Side-chain swaps in a minibinder designed against CsoR

The target was the copper-sensing transcriptional repressor CsoR from Bacillales.

Target sequence: MMKSEGIIQNATEGKKAVEPRTDKEKERVINRLKRVEGQVRGLQNMVENDRYCMDILIQLSAVQSALKKVGFSVMERHAKTCMTHSIKDGNEEEVIDELLAVINQYSK

Starting binder sequence: SLLSKRIRKRLDKLLKKVLSEEDRKEAKRYFDMYDNGTMTKEEAKEFQSFSDELFDEVSKNSDLARIIGLAIALIVELILRKVLR

Backbone model:
Amino acid sequence: MMKSEGIIQNATEGKKAVEPRTDKEKERVINRLKRVEGQVRGLQNMVENDRYCMDILIQLSAVQSALKKVGFSVMERHAKTCMTHSIKDGNEEEVIDELLAVINQYSK
Amino acid sequence: SLLSKRIRKRLDKLLKKVLSEEDRKEAKRYFDMYDNGTMTKEEAKEFQSFSDELFDEVSKNSDLARIIGLAIALIVELILRKVLR
């Protein structure tokens, strides 16, 4: 019997997206993340096999770039969704403040 | 107000990343006009044209610049709705 993670899962559950992703949108993001997962496994193997440190750093830089592109894709979709919905909901200041805060945090 | 002190501070940080000093100063001038309640309808239309040109230019530079451009475009559109209604 697998352990229940229900209490921990509820404690980590955050806000839901304003506009849920289509199945196609989810698949695109998940596939990009699966590719990054494979790249991280490649890094694990390079460390295990004592590969030259510059080779490891080059691959690590590639993983960082791949993750950044996923992050930008998520932020872009969020910004477009906010643009569409803020006109209708009348909570523009809160939406703008949140969007700017997330972009500032991610662009550090 | 739409452009609270907190929002202006966060916006200015992002503008520094994507705009030339000249374009950033011009954007600031328009935002100040709105904040002070002095923006005319004609100035709002000028701001719209300025914003459209900036968005087209910025969105070609990088993924981050395009996302910041979308945020700026959202803010300008909301300002224009309030001034041009």

All structures and outcomes described here were predicted by computation, and none was measured in an experiment.

Once Arg66→Glu was made, the binder was predicted to grip the target more loosely than the starting design did. Arg66, in the binder's fourth helix, had formed a salt bridge with target Glu76. The variant could not be placed reliably on the target, plausibly because the swap set like charges face to face.

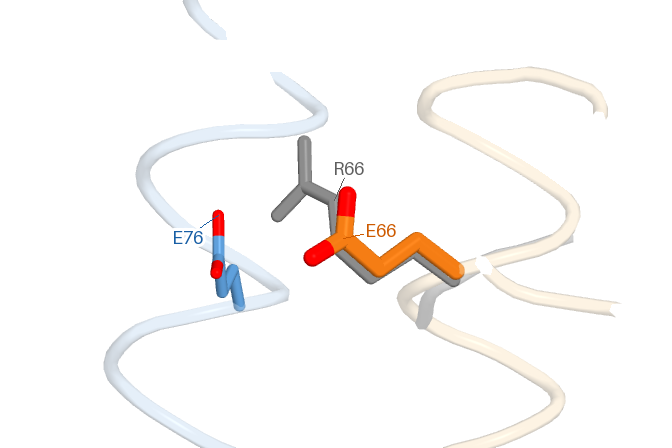
Arg66→Glu near target Glu76, overlaid on the earlier pose, with the old side chain gray, the new one orange and the target blue. Throughout, dashed lines are the polar contacts of just the one model drawn; the text goes by what most predictions agree on, which may be fewer bonds.

For Leu14→His, in the first helix, predicted binding was lower. Leu14 had rested against target Leu100, Ile103 and Asn104. The histidine's contacts were uncertain, but a polar ring probably suited this largely hydrophobic patch less well.

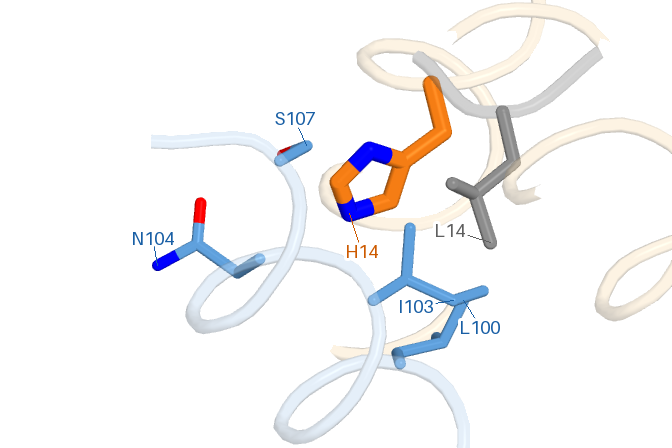
Leu14→His with target Leu100, Ile103, Asn104 and Ser107.

The Ile67→Trp variant was modelled as a weaker binder than the starting design. Ile67, in the fourth helix, had nestled among target Phe72, Met75, Glu76 and Ile103. No dependable complex emerged, and the indole may have been too large for that space.

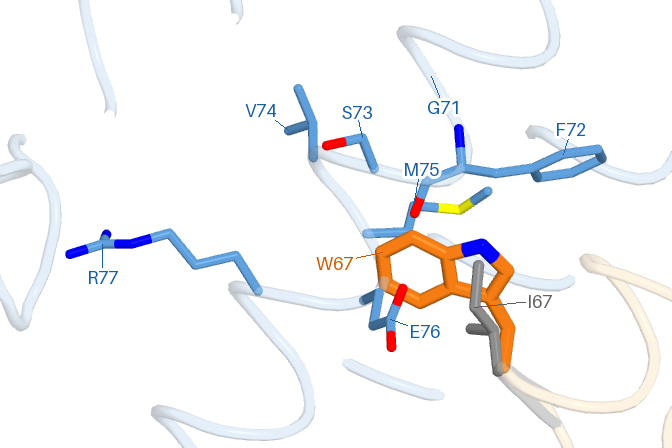
Ile67→Trp overlaid on the earlier pose, near target Phe72, Met75 and Glu76.

With Arg6→Asp, Asp63→Lys and Leu78→Glu, the expected grip was far looser, and the binding arrangement was unresolved. Arg6 had paired with target Asp97 and Asp63 with target Lys69, while Leu78 had lain against target Glu92 and Ile96. Each swap could have introduced charge repulsion, but their effects could not be separated.

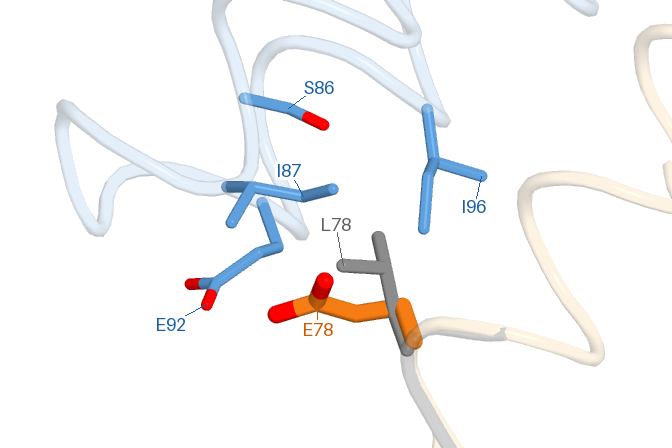
Leu78→Glu overlaid on the earlier pose, near target Ile87, Glu92 and Ile96.

For Leu74→Lys, computed binding was about steady, and the swap was not kept. Lysine touched target Met83 as leucine had, and binder Leu11 gained contact with target Leu100. The hydrocarbon stem of lysine presumably stood in for leucine.

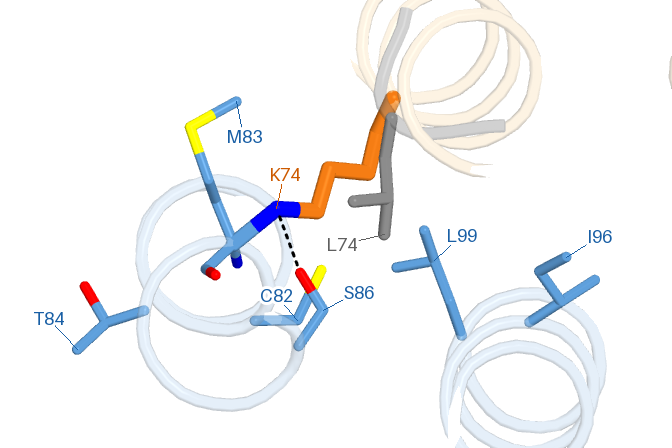
Leu74→Lys with target Cys82, Met83 and Ile96.

The Arg10→Gly variant was predicted to be the weaker binder, with no trustworthy placement. From the first helix, Arg10 had made a salt bridge to target Asp97 and hydrogen-bonded to that residue's backbone. It had also covered target Leu100 and Ala101 and made a backbone hydrogen bond with target Asn104. Glycine removed the side chain and may also have destabilized the helix.

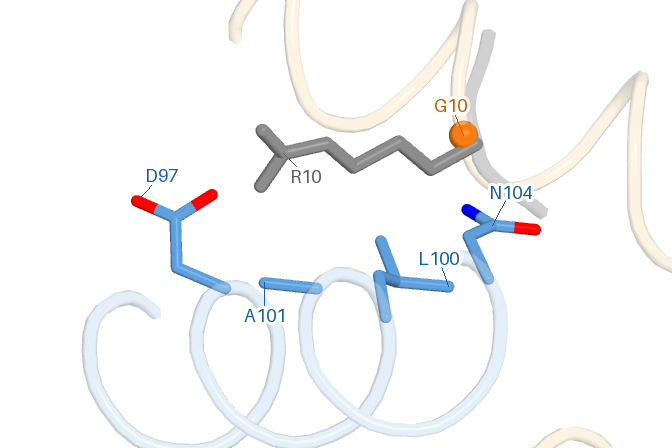
Arg10→Gly with target Asp97, Leu100, Ala101 and Asn104.

Once Ile67→Tyr was made, the modelled grip loosened. The tyrosine's contacts could not be established. Together with the tryptophan result, this suggested that the space beside target Phe72 and Ile103 accommodated large aromatic rings poorly.

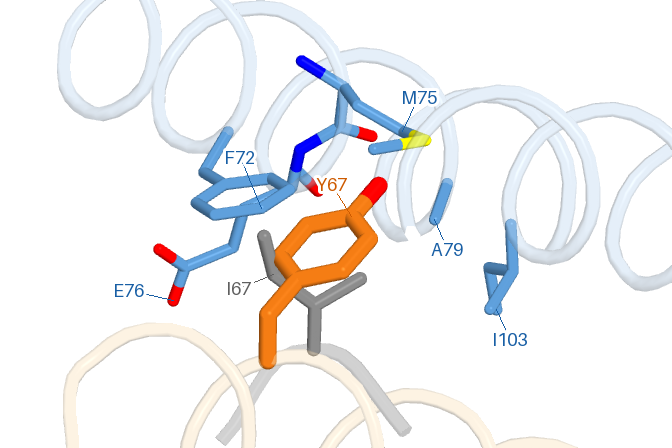
Ile67→Tyr with target Phe72, Met75, Glu76 and Ile103.

For Arg10→Lys, predicted binding was higher, and this became the best design so far. Lysine kept the salt bridge to target Asp97 and the contacts with target Leu100, Ala101 and Asn104, but gave up the hydrogen bond to the Asp97 backbone. Binder Ser1 gained a backbone hydrogen bond to target Glu93. A positive charge on a flexible stem seemed to suit the site, although the contacts did not clearly explain lysine's advantage.

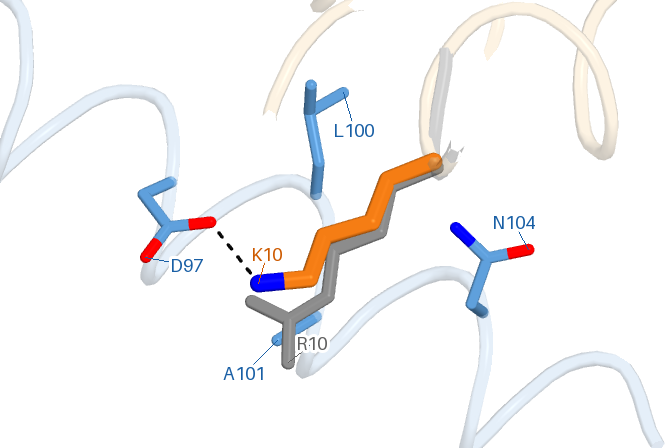
Arg10→Lys with target Asp97, Leu100, Ala101 and Asn104.

The variant adding Ser4→Asn, Leu64→Phe and Leu74→Gln was computed to be neither stronger nor weaker, and was set aside. In the binder's N-terminal loop, Asn4 lost serine's hydrogen bond to target Glu93. Phe64 reached target Ile103 as well as Phe72 and Ser107, whereas Gln74 held target Met83 but lost Cys82. Gains and losses may have cancelled.

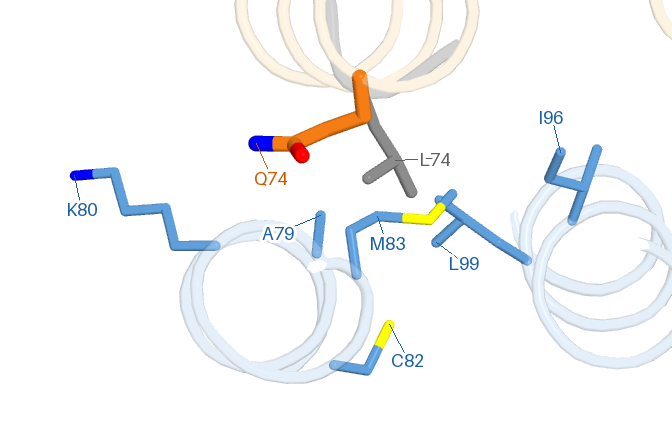
Leu74→Gln with target Ala79, Cys82 and Met83.

With Leu64→Ala, Leu70→Phe and Leu78→Ser, the binder was expected to hold more loosely than the best design so far. Leu64 had contacted target Phe72 and Ser107, Leu70 target Glu76, and Leu78 target Ile87, Glu92 and Ile96. Shortening the side chains at 64 and 78 could have cost packing, but the complex was too uncertain to show this.

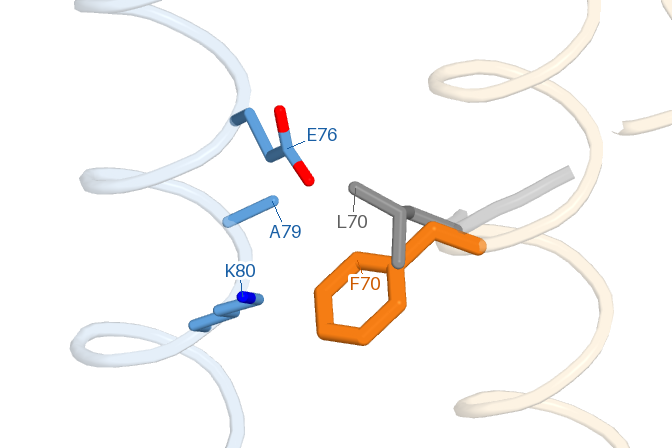
Leu70→Phe with target Glu76, Ala79 and Lys80.

For Arg6→Ile, Leu70→Tyr and Leu74→Phe, predicted binding was essentially unchanged, and none was retained. Ile6 lost the salt bridge to target Asp97, and binder Ser1 lost its hydrogen bond. Tyr70 extended to target Ala79 and Lys80, and Phe74 to target Ile87, Val95 and Ile96. Broader packing perhaps offset the missing polar bonds.

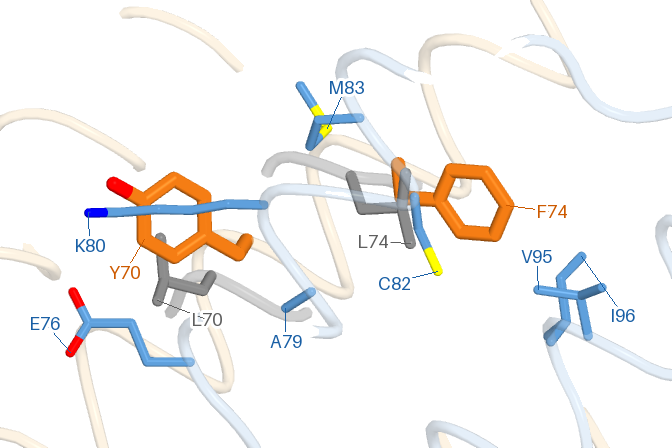
Leu74→Phe and Leu70→Tyr with target Glu76, Ala79, Lys80, Met83 and Ile96.

The variant with Leu2→Val, Ile67→Val and Ala73→Leu was modelled as the stronger binder, and all three swaps were carried forward with Lys10. Val2 still met target Glu92 and Ile96, and Leu73, like alanine, only grazed target Met83. Val67 kept target Phe72, Met75 and Ile103 but not Glu76. Binder Leu11 and Ile68 gained contact with target Leu100 and Ile103, respectively, while binder Lys10 and Ile75 lost some contacts. The smaller Val67 may have let the helices settle differently, but no swap was tested alone.

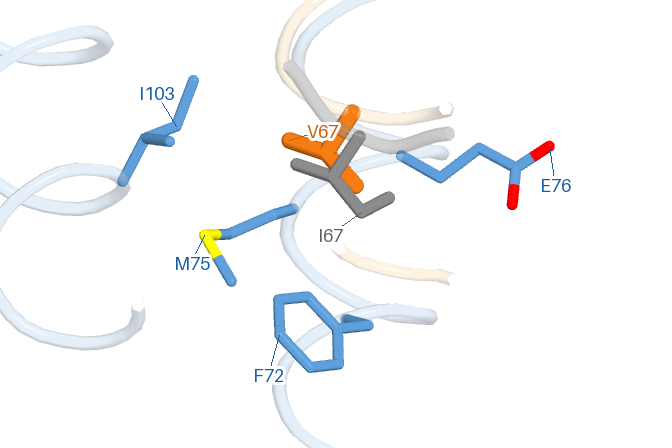
Ile67→Val with target Phe72, Met75, Glu76 and Ile103.

Once Leu14→Phe, Arg66→Glu and Leu78→Phe were made, the predicted grip was far looser, and no reliable complex was obtained. The charge reversal opposite target Glu76 had already been unfavorable alone. The rings may have added crowding where the leucines had fitted, near target Ile103 and Ile96.

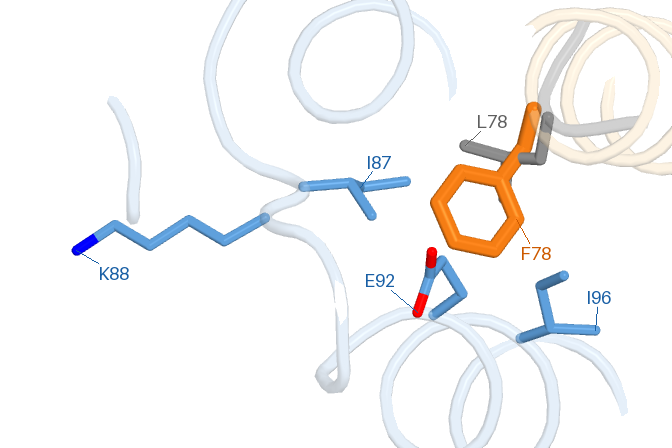
Leu78→Phe overlaid on the earlier pose, near target Ile87, Glu92 and Ile96.

For Glu77→Lys, computed binding was higher, and the swap joined the best design so far. Glu77, in the fourth helix, had made no lasting contact, whereas lysine lay against target Met83 and hydrogen-bonded to its backbone. Binder Arg81, a turn away, gained a hydrogen bond to the backbone of target Ile87 and salt bridges to target Asp89 and Glu92. Removing a nearby negative charge may have freed it to engage the target.

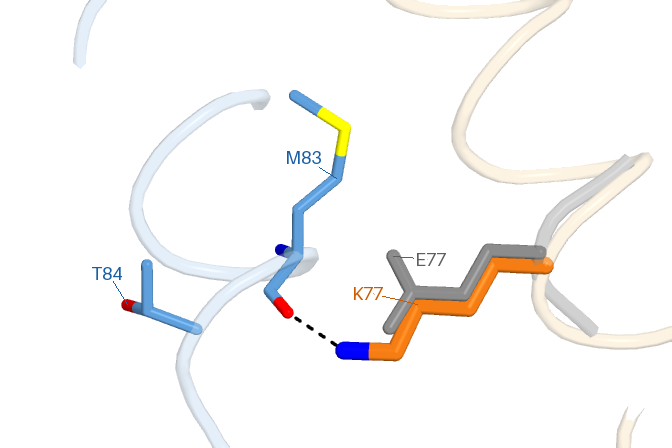
Glu77→Lys with target Met83 and Thr84.

The Asp63→Val variant, built from that design, was predicted to be the weaker binder. Valine still touched target Phe72 but could not form the salt bridge to target Lys69. Contacts gained by binder Lys10 and Ala71 apparently did not make up for the lost charge pair.

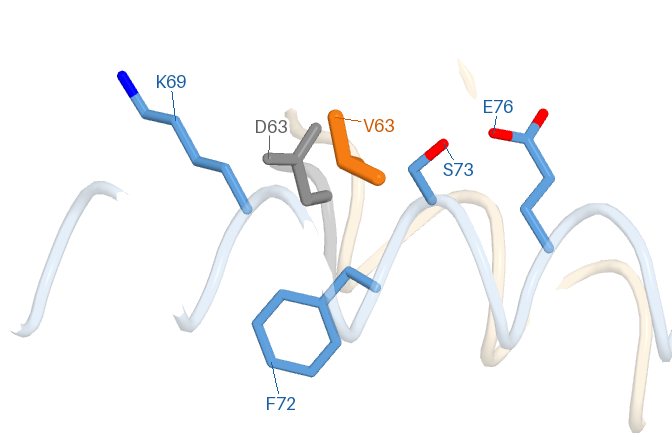
Asp63→Val with target Lys69 and Phe72.

With the reversions Lys10→Arg, Val67→Ile and Lys77→Glu, the modelled grip was far looser. Arg10 recovered its hydrogen bond to the backbone of target Asp97, and Ile67 touched target Met75 but not Phe72. Glu77 disengaged from target Met83, and binder Arg81 lost its bonds to target Ile87 and Asp89, consistent with coupling between binder positions 77 and 81. Each reversion's share remained unknown.

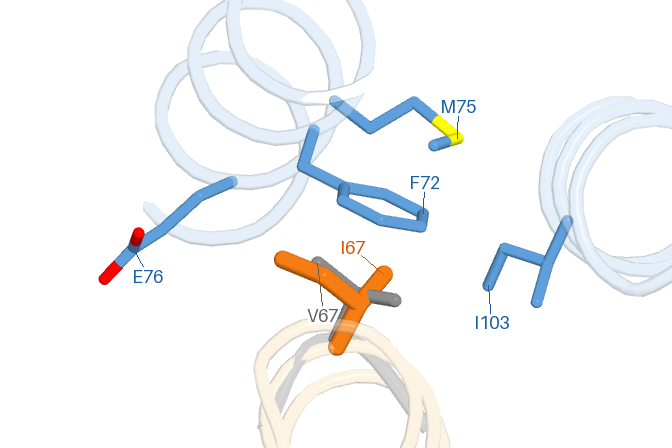
Val67→Ile with target Phe72, Met75, Glu76 and Ile103.

For Asp63→Leu, Lys77→Phe and Arg81→Ala, expected binding was far lower. Leu63 stayed against target Phe72 without the salt bridge to Lys69, and neither Phe77 nor Ala81 engaged the target consistently. The loss of polar anchors toward both ends of the fourth helix was the likely cause.

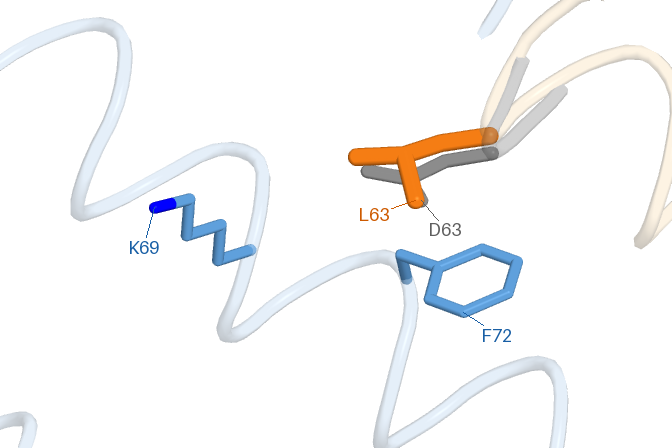
Asp63→Leu with target Lys69 and Phe72.

The variant with Lys17→Ser, Arg66→Ser and Leu78→Phe was computed to be much the weaker binder, and its position on the target was uncertain. Lys17 had touched target Ser107, and serine could not replace the salt bridge from Arg66 to target Glu76. Phe78 may have fitted poorly, though it was never tried alone.

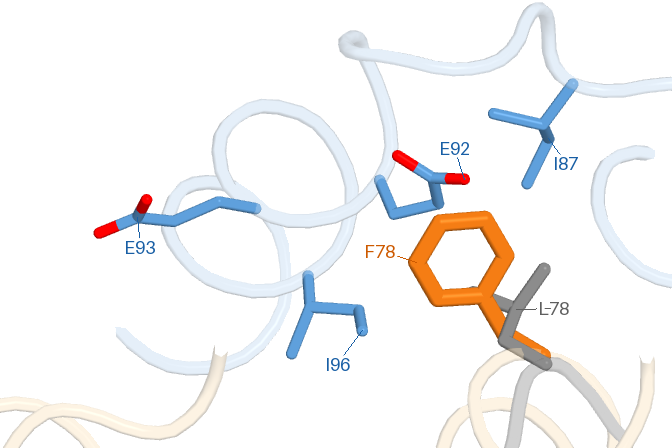
Leu78→Phe overlaid on the earlier pose, near target Ile87, Glu92, Glu93 and Ile96.

Once Asp12→Met was made, the binder was predicted to grip about as tightly as the best design so far, and the swap was dropped. Neither residue at this first-helix position stayed in touch with the target, which probably explained the result, although binder Ser1, Val2 and Lys10 lost contacts.

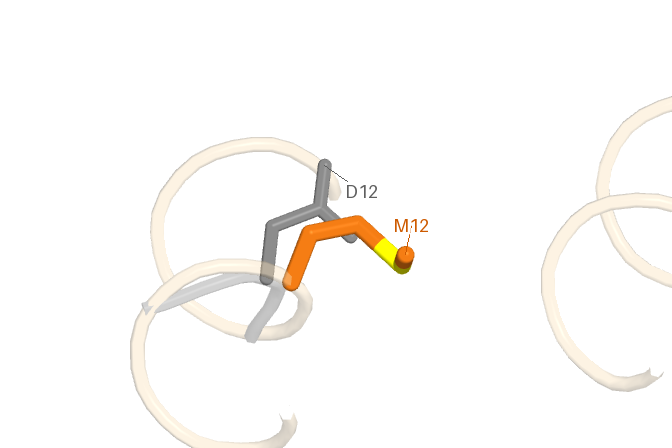
Asp12→Met, with no target residue near enough to be drawn.

The best design overall carried Leu2→Val, Arg10→Lys, Ile67→Val, Ala73→Leu and Glu77→Lys. It was predicted to bind far better than the starting design, and its interface was modelled with confidence.

Final binder sequence: SVLSKRIRKKLDKLLKKVLSEEDRKEAKRYFDMYDNGTMTKEEAKEFQSFSDELFDEVSKNSDLARVIGLAILLIVKLILRKVLR

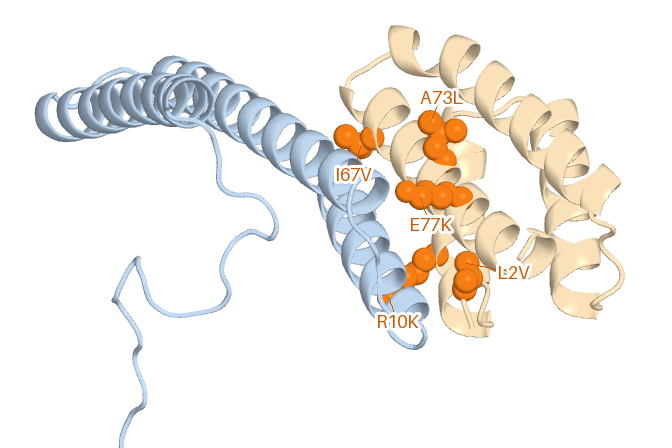
The final complex, with the target pale blue, the binder pale orange and the side chains changed from the start as orange spheres.

The predictions favored a binder that laid moderately sized aliphatic side chains from its first and fourth helices against the target's hydrophobic surface. These included Leu14 against target Leu100 and Ile103, Val67 against target Phe72 and Ile103, and Leu78 against target Ile87 and Ile96, although the evidence for valine at 67 and leucine at 78 came from combined swaps. Around this core they favored complementary charges: Lys10 for target Asp97, Asp63 for target Lys69, Arg66 for target Glu76, and Arg81 for target Asp89 and Glu92, with Lys77 reaching the backbone of target Met83.

Binder positions 12 and 74 appeared tolerant of the swaps tried. The predictions disfavored large aromatics at binder position 67, histidine at 14, glycine at 10, glutamate at 66 or 77, and a hydrophobic replacement for Asp63.